# Editing an antibody against a Marinococcus HxlR regulator

The target is an HxlR-family transcriptional regulator from Marinococcus.

Target sequence: MMDPFQAHCEMEVTLAVISGKWKADIVQILSDGTPRRYGFFQKILPEVTPKILTNQLRELENAGILTRAIYPEVPVRVEYQLTEAGTGLLPILEALEIWAQSYTKKIR

Starting antibody Fv, with heavy (HC) and light (LC) chains each numbered sequentially: VH: QVQLVQSGAEVKKPGASVKVSCKAFGYKTNIRDIHWVRQAPGQGLEWVGWIKMIDGKTNYAQKFQGRVTMTRDTSISTAYMELSRLRSDDTAVYYCARALFGRKALNRWGQGTMVTVSS VL: DIQMTQSPSSVSASVGDRVTIACRASESVSNYLNWYQQRPGKAPQLLIYAATNLLSGVPSRFSGSGSGTDFTLTINSLQPEDFATYYCQQSYSSRYTFGGGTKLEIK

Every structure and outcome here is a computed prediction, not an experimental measurement.

## HC arginine 32 to serine

Q: In the starting design, our first reference, HC Arg32 forms a salt bridge with target Glu97 and both touches and hydrogen-bonds to target Gln28. Can serine stand in?

A: The edit is expected to hurt, and the mutant cannot be placed reliably on the target. Serine probably lacks the reach and charge that these partners call for.

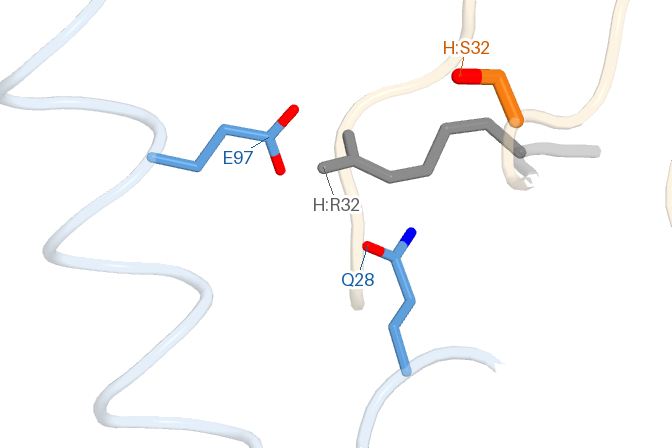
HC arginine 32 to serine, with the old side chain in gray, the new one in orange, and target Gln28 and Glu97 in blue. Dashes in these pictures mark polar contacts in a single prediction; the text counts only contacts that most of the models share.

## HC isoleucine 31 to glutamine

Q: Next door in CDR-H1, HC Ile31 rests against target Asp25, Gln28 and Ile44. How does polar glutamine fare?

A: Glutamine is expected to hurt. No dependable structure emerges, but a compact nonpolar side chain may suit the surface near target Ile44 better than a flexible amide.

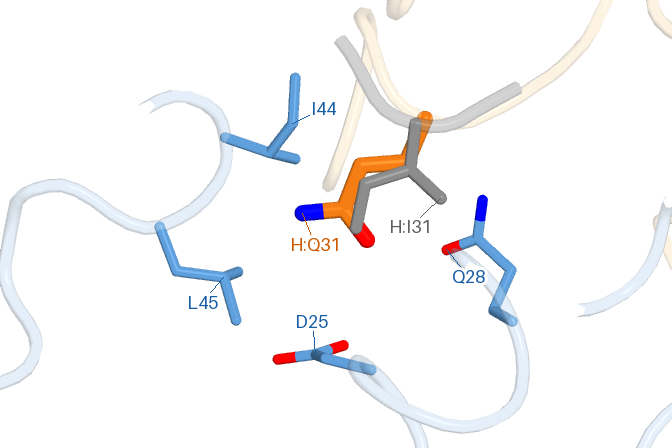
HC isoleucine 31 to glutamine, beside target Asp25, Gln28, Ile44 and Leu45.

## HC asparagine 107 to tyrosine

Q: HC Asn107, in CDR-H3, hydrogen-bonds to target Gln101. What does tyrosine do here?

A: Little change is predicted, so the reference stays. Tyrosine keeps the hydrogen bond and also leans on Gln101, an extra contact that seems to count for little.

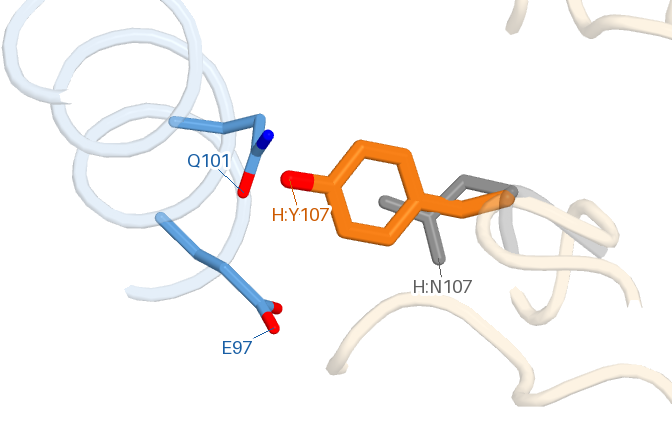
HC asparagine 107 to tyrosine, near target Glu97 and Gln101.

## HC lysine 28 to asparagine

Q: HC Lys28, in CDR-H1, lies against target Trp22 and Asp25 and forms a salt bridge with the latter. What if it becomes neutral asparagine?

A: This is expected to neither help nor hurt, and lysine stays. Asparagine trades those contacts for a hydrogen bond to Asp25, which may compensate. Elsewhere, HC Asp55 loses touch with target Phe40.

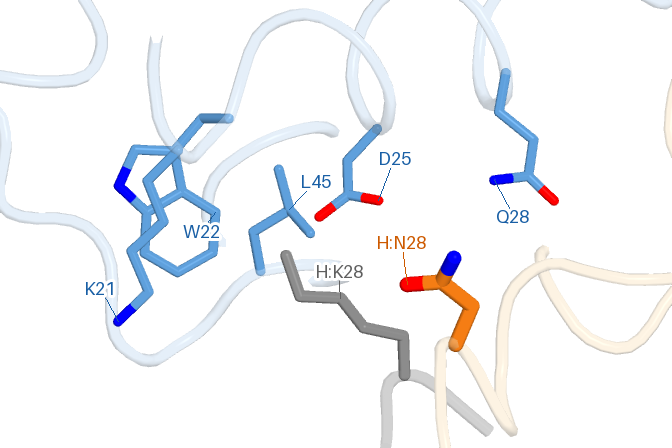
HC lysine 28 to asparagine, with target residues including Trp22, Asp25 and Leu45.

## LC serine 56 to tyrosine

Q: LC Ser56, in CDR-L2, touches target Ser102. Does a much larger tyrosine make a difference?

A: The mutant is predicted to do about as well as the reference and is set aside. The ring keeps Ser102 and reaches target Trp99, suggesting that there is room here but little reward for filling it.

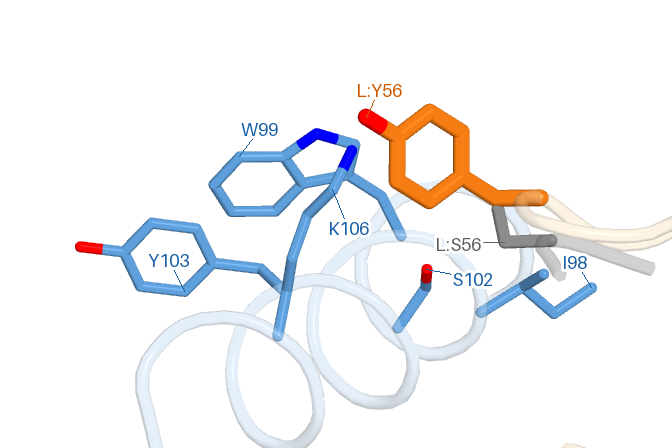
LC serine 56 to tyrosine, with target residues including Ile98, Trp99 and Ser102.

## HC aspartate 55 to proline

Q: HC Asp55, in CDR-H2, contacts target Arg36 and Phe40 and forms a salt bridge with Arg36, but sits near the like charge of target Asp32. What happens with proline?

A: Proline is expected to hurt, and the binding arrangement becomes uncertain. Its ring restricts the backbone and removes an amide hydrogen, which may distort the loop.

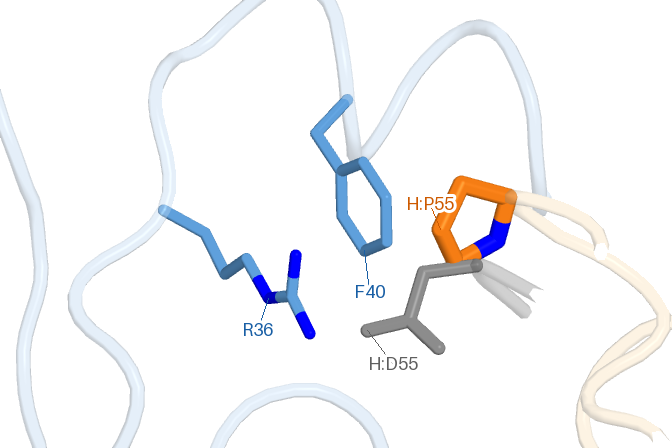
HC aspartate 55 to proline, beside target Arg36 and Phe40.

## HC leucine 100 to tyrosine

Q: HC Leu100, in CDR-H3, nestles against target Glu94 and Ile98. Does tyrosine suit this spot?

A: The swap is expected to hurt. There is no trustworthy placement to inspect, though a long, flat ring plausibly fits poorly where branched leucine sits.

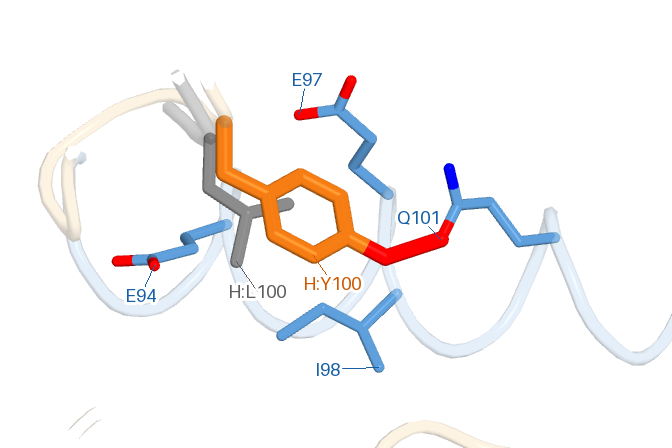
HC leucine 100 to tyrosine, among target Glu94, Glu97, Ile98 and Gln101.

## HC aspartate 55 to asparagine

Q: The charge of HC Asp55 attracts target Arg36 and repels target Asp32. What about asparagine, similar in shape but uncharged?

A: No real change is expected, and aspartate is retained. Asparagine gives up target Arg36 and Phe40 and hydrogen-bonds to Asp32, and the antibody shifts. HC Lys28 gains a backbone hydrogen bond with target Glu47, HC Asn30 meets target Ile44, and HC Ile54 meets target Ile29. Meanwhile, HC Arg32 stops packing against target Gln28, and HC Lys52 loses its packing and salt bridge with Asp32.

These changes appear to cancel. Since the Arg36 salt bridge can be spared, proline's trouble more likely comes from its backbone.

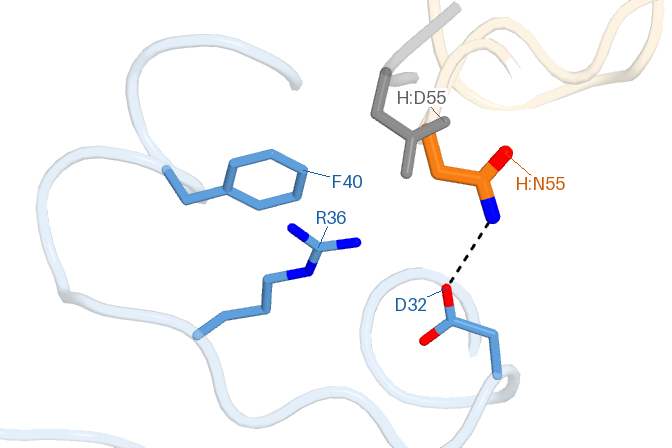
HC aspartate 55 to asparagine, with target Asp32, Arg36 and Phe40.

## HC phenylalanine 101 to leucine

Q: HC Phe101, in CDR-H3, sits among target Val27, Gln28, Leu90, Leu93 and Glu94, with a backbone hydrogen bond to target Glu97. How does the smaller leucine compare?

A: Leucine is expected to help, and this mutant becomes the reference. It keeps only Gln28, Leu90 and Leu93, and HC Arg32 also loses its packing against Gln28. The contacts do not explain the gain, though leucine may fit this largely nonpolar patch with less strain.

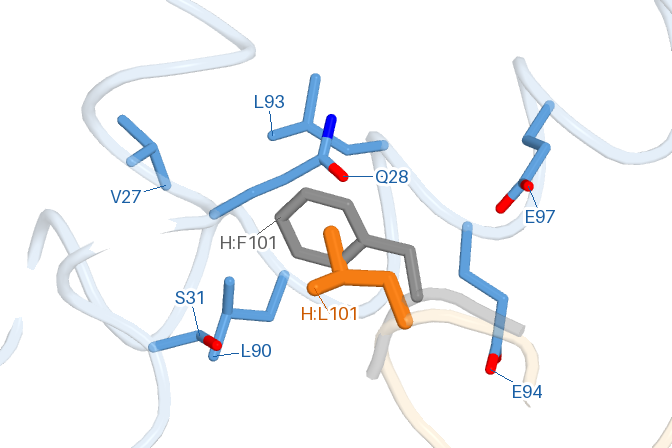
HC phenylalanine 101 to leucine, with target residues including Gln28, Leu90 and Leu93.

## HC isoleucine 54 to leucine

Q: HC Ile54, in CDR-H2, presses against target Phe40 and Ile44. Does a switch to its isomer, leucine, matter?

A: The prediction is about level, so isoleucine remains. Leucine holds the same partners and adds target Ile29, while LC Tyr49 loses contact with target Glu94. The hydrophobic patch apparently accepts either shape.

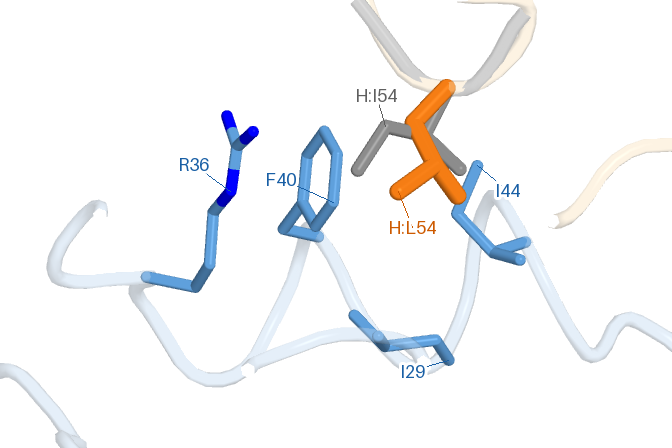
HC isoleucine 54 to leucine, near target Ile29, Arg36, Phe40 and Ile44.

## HC isoleucine 54 to tryptophan

Q: What if tryptophan takes the place of HC Ile54 against target Phe40 and Ile44?

A: This one is expected to hurt badly, leaving no well-defined complex. With leucine tolerated, the likely problem is the bulk of the double ring.

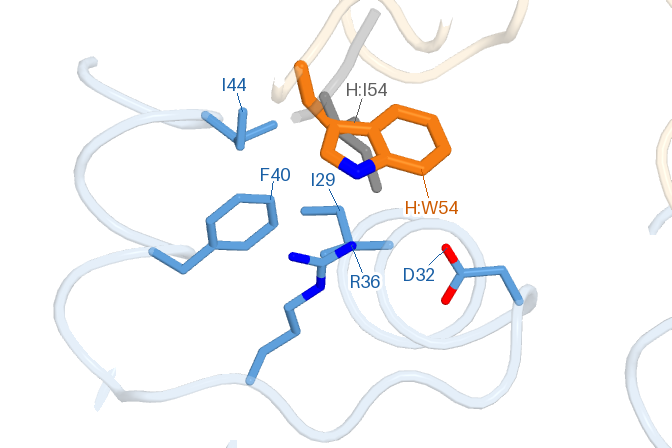
HC isoleucine 54 to tryptophan, with target residues including Ile29, Phe40 and Ile44.

## HC glycine 102 to alanine

Q: HC Gly102, in CDR-H3, makes a backbone hydrogen bond to target Glu94. What comes of adding alanine's methyl group?

A: The addition is expected to help, and it joins HC Leu101 in the reference. Alanine preserves the bond and tucks against target Leu90, Pro91 and Glu94. HC Leu101 gains a backbone hydrogen bond to Glu94, and HC Lys28 picks up contact with target Trp22 and Leu45. Packing is lost between HC Lys52 and target Asp32, and between LC Tyr49 and Glu94.

The methyl probably fills a small gap, and it may also steady the loop, since alanine is less flexible than glycine.

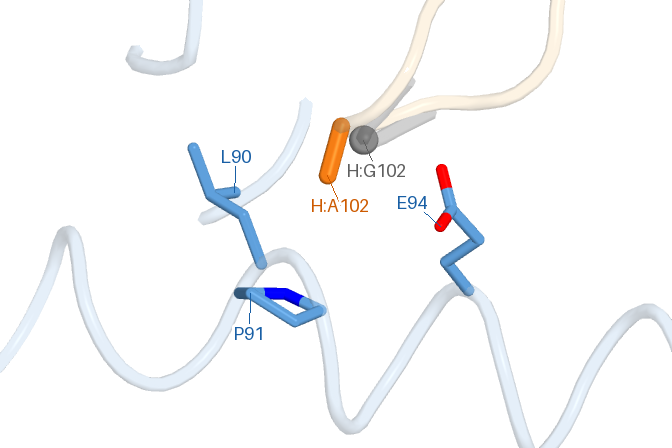
HC glycine 102 to alanine, beside target Leu90, Pro91 and Glu94.

## HC leucine 100 to histidine

Q: HC Leu100 still lies against target Glu94 and Ile98. Can histidine, smaller than tyrosine, take over?

A: Histidine is expected to hurt a great deal, and its contacts cannot be modelled with confidence. A polar ring is probably a poor substitute for leucine's nonpolar surface against Ile98.

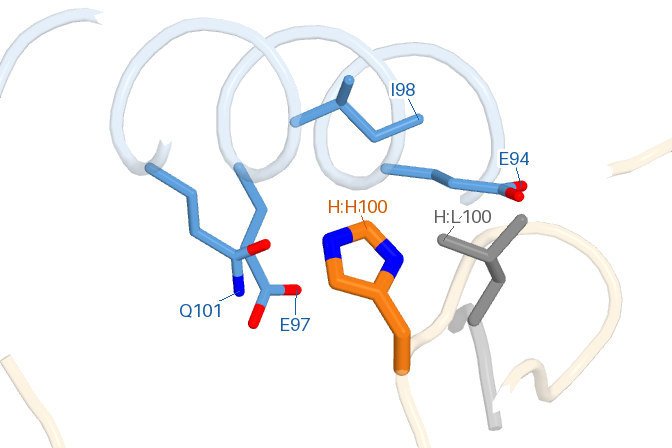
HC leucine 100 to histidine, among target Glu94, Glu97, Ile98 and Gln101.

## HC arginine 103 to serine

Q: In the current reference, HC Arg103 of CDR-H3 holds target Glu94 through packing, a salt bridge and a backbone hydrogen bond. What happens when it shrinks to serine?

A: The edit is expected to help and is carried into the reference. Serine keeps the backbone bond and exchanges the packing and salt bridge for a side-chain hydrogen bond to Glu94. HC Lys52 settles back against target Asp32 and LC Tyr49 against Glu94, while HC Arg108 leaves target Gln101.

A short hydroxyl side chain may engage the glutamate with less crowding, and less loss of freedom, than a long arginine.

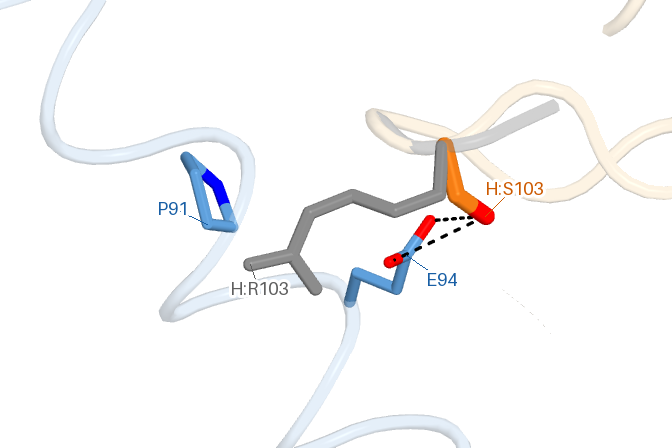
HC arginine 103 to serine, near target Pro91 and Glu94.

## HC leucine 100 to isoleucine

Q: Isoleucine matches HC Leu100 in size and nonpolar character. How does it do against target Glu94 and Ile98?

A: Even this change is expected to hurt, so leucine stays. Isoleucine touches Glu94 but misses Ile98, suggesting that the position of the branch matters.

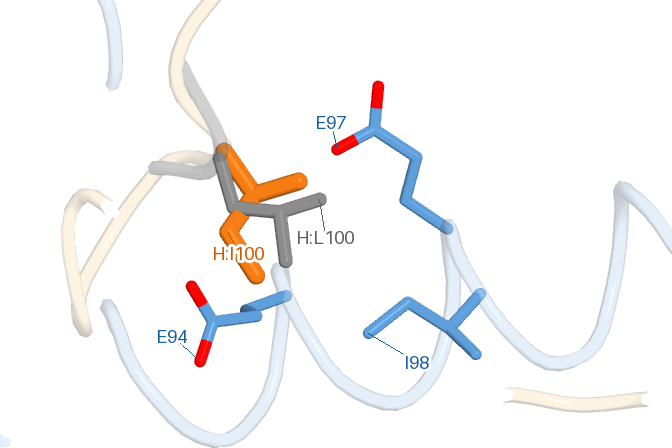
HC leucine 100 to isoleucine, with target Glu94, Glu97 and Ile98.

## The resulting design

The best design combines HC phenylalanine 101 to leucine, glycine 102 to alanine and arginine 103 to serine. Together, these edits are expected to help greatly relative to the start, and the interface is modelled with confidence.

Final sequences: VH: QVQLVQSGAEVKKPGASVKVSCKAFGYKTNIRDIHWVRQAPGQGLEWVGWIKMIDGKTNYAQKFQGRVTMTRDTSISTAYMELSRLRSDDTAVYYCARALLASKALNRWGQGTMVTVSS VL: DIQMTQSPSSVSASVGDRVTIACRASESVSNYLNWYQQRPGKAPQLLIYAATNLLSGVPSRFSGSGSGTDFTLTINSLQPEDFATYYCQQSYSSRYTFGGGTKLEIK

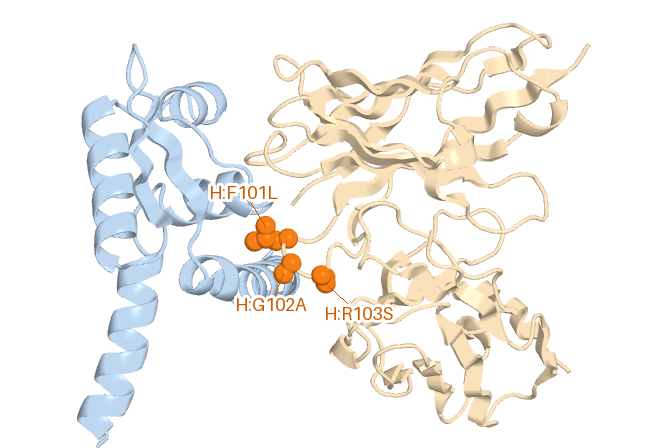
The final complex, with the target in pale blue, the antibody in pale orange, and the side chains that differ from the start as orange spheres.

## What this target wants from a binder

The predictions favor a CDR-H3 with modest side chains fitted closely to the target helix spanning Leu90 to Ile98. That means leucine at HC 100 to reach Ile98, leucine at HC 101 against Leu90 and Leu93, alanine at HC 102 beside Pro91, and serine at HC 103 to hydrogen-bond with Glu94.

Around that loop, they favor nonpolar HC Ile31 against target Gln28, long and positive HC Arg32 for target Gln28 and Glu97, and isoleucine or leucine at HC 54 for target Phe40 and Ile44. HC 28, HC 107 and LC 56 each tolerate the alternative tried, and HC 55 accepts asparagine.

They disfavor tyrosine, histidine or isoleucine at HC 100, tryptophan at HC 54, proline at HC 55, glutamine at HC 31 and serine at HC 32. On this surface, predicted binding appears to depend more on a side chain's fit than on added bulk or extra contacts.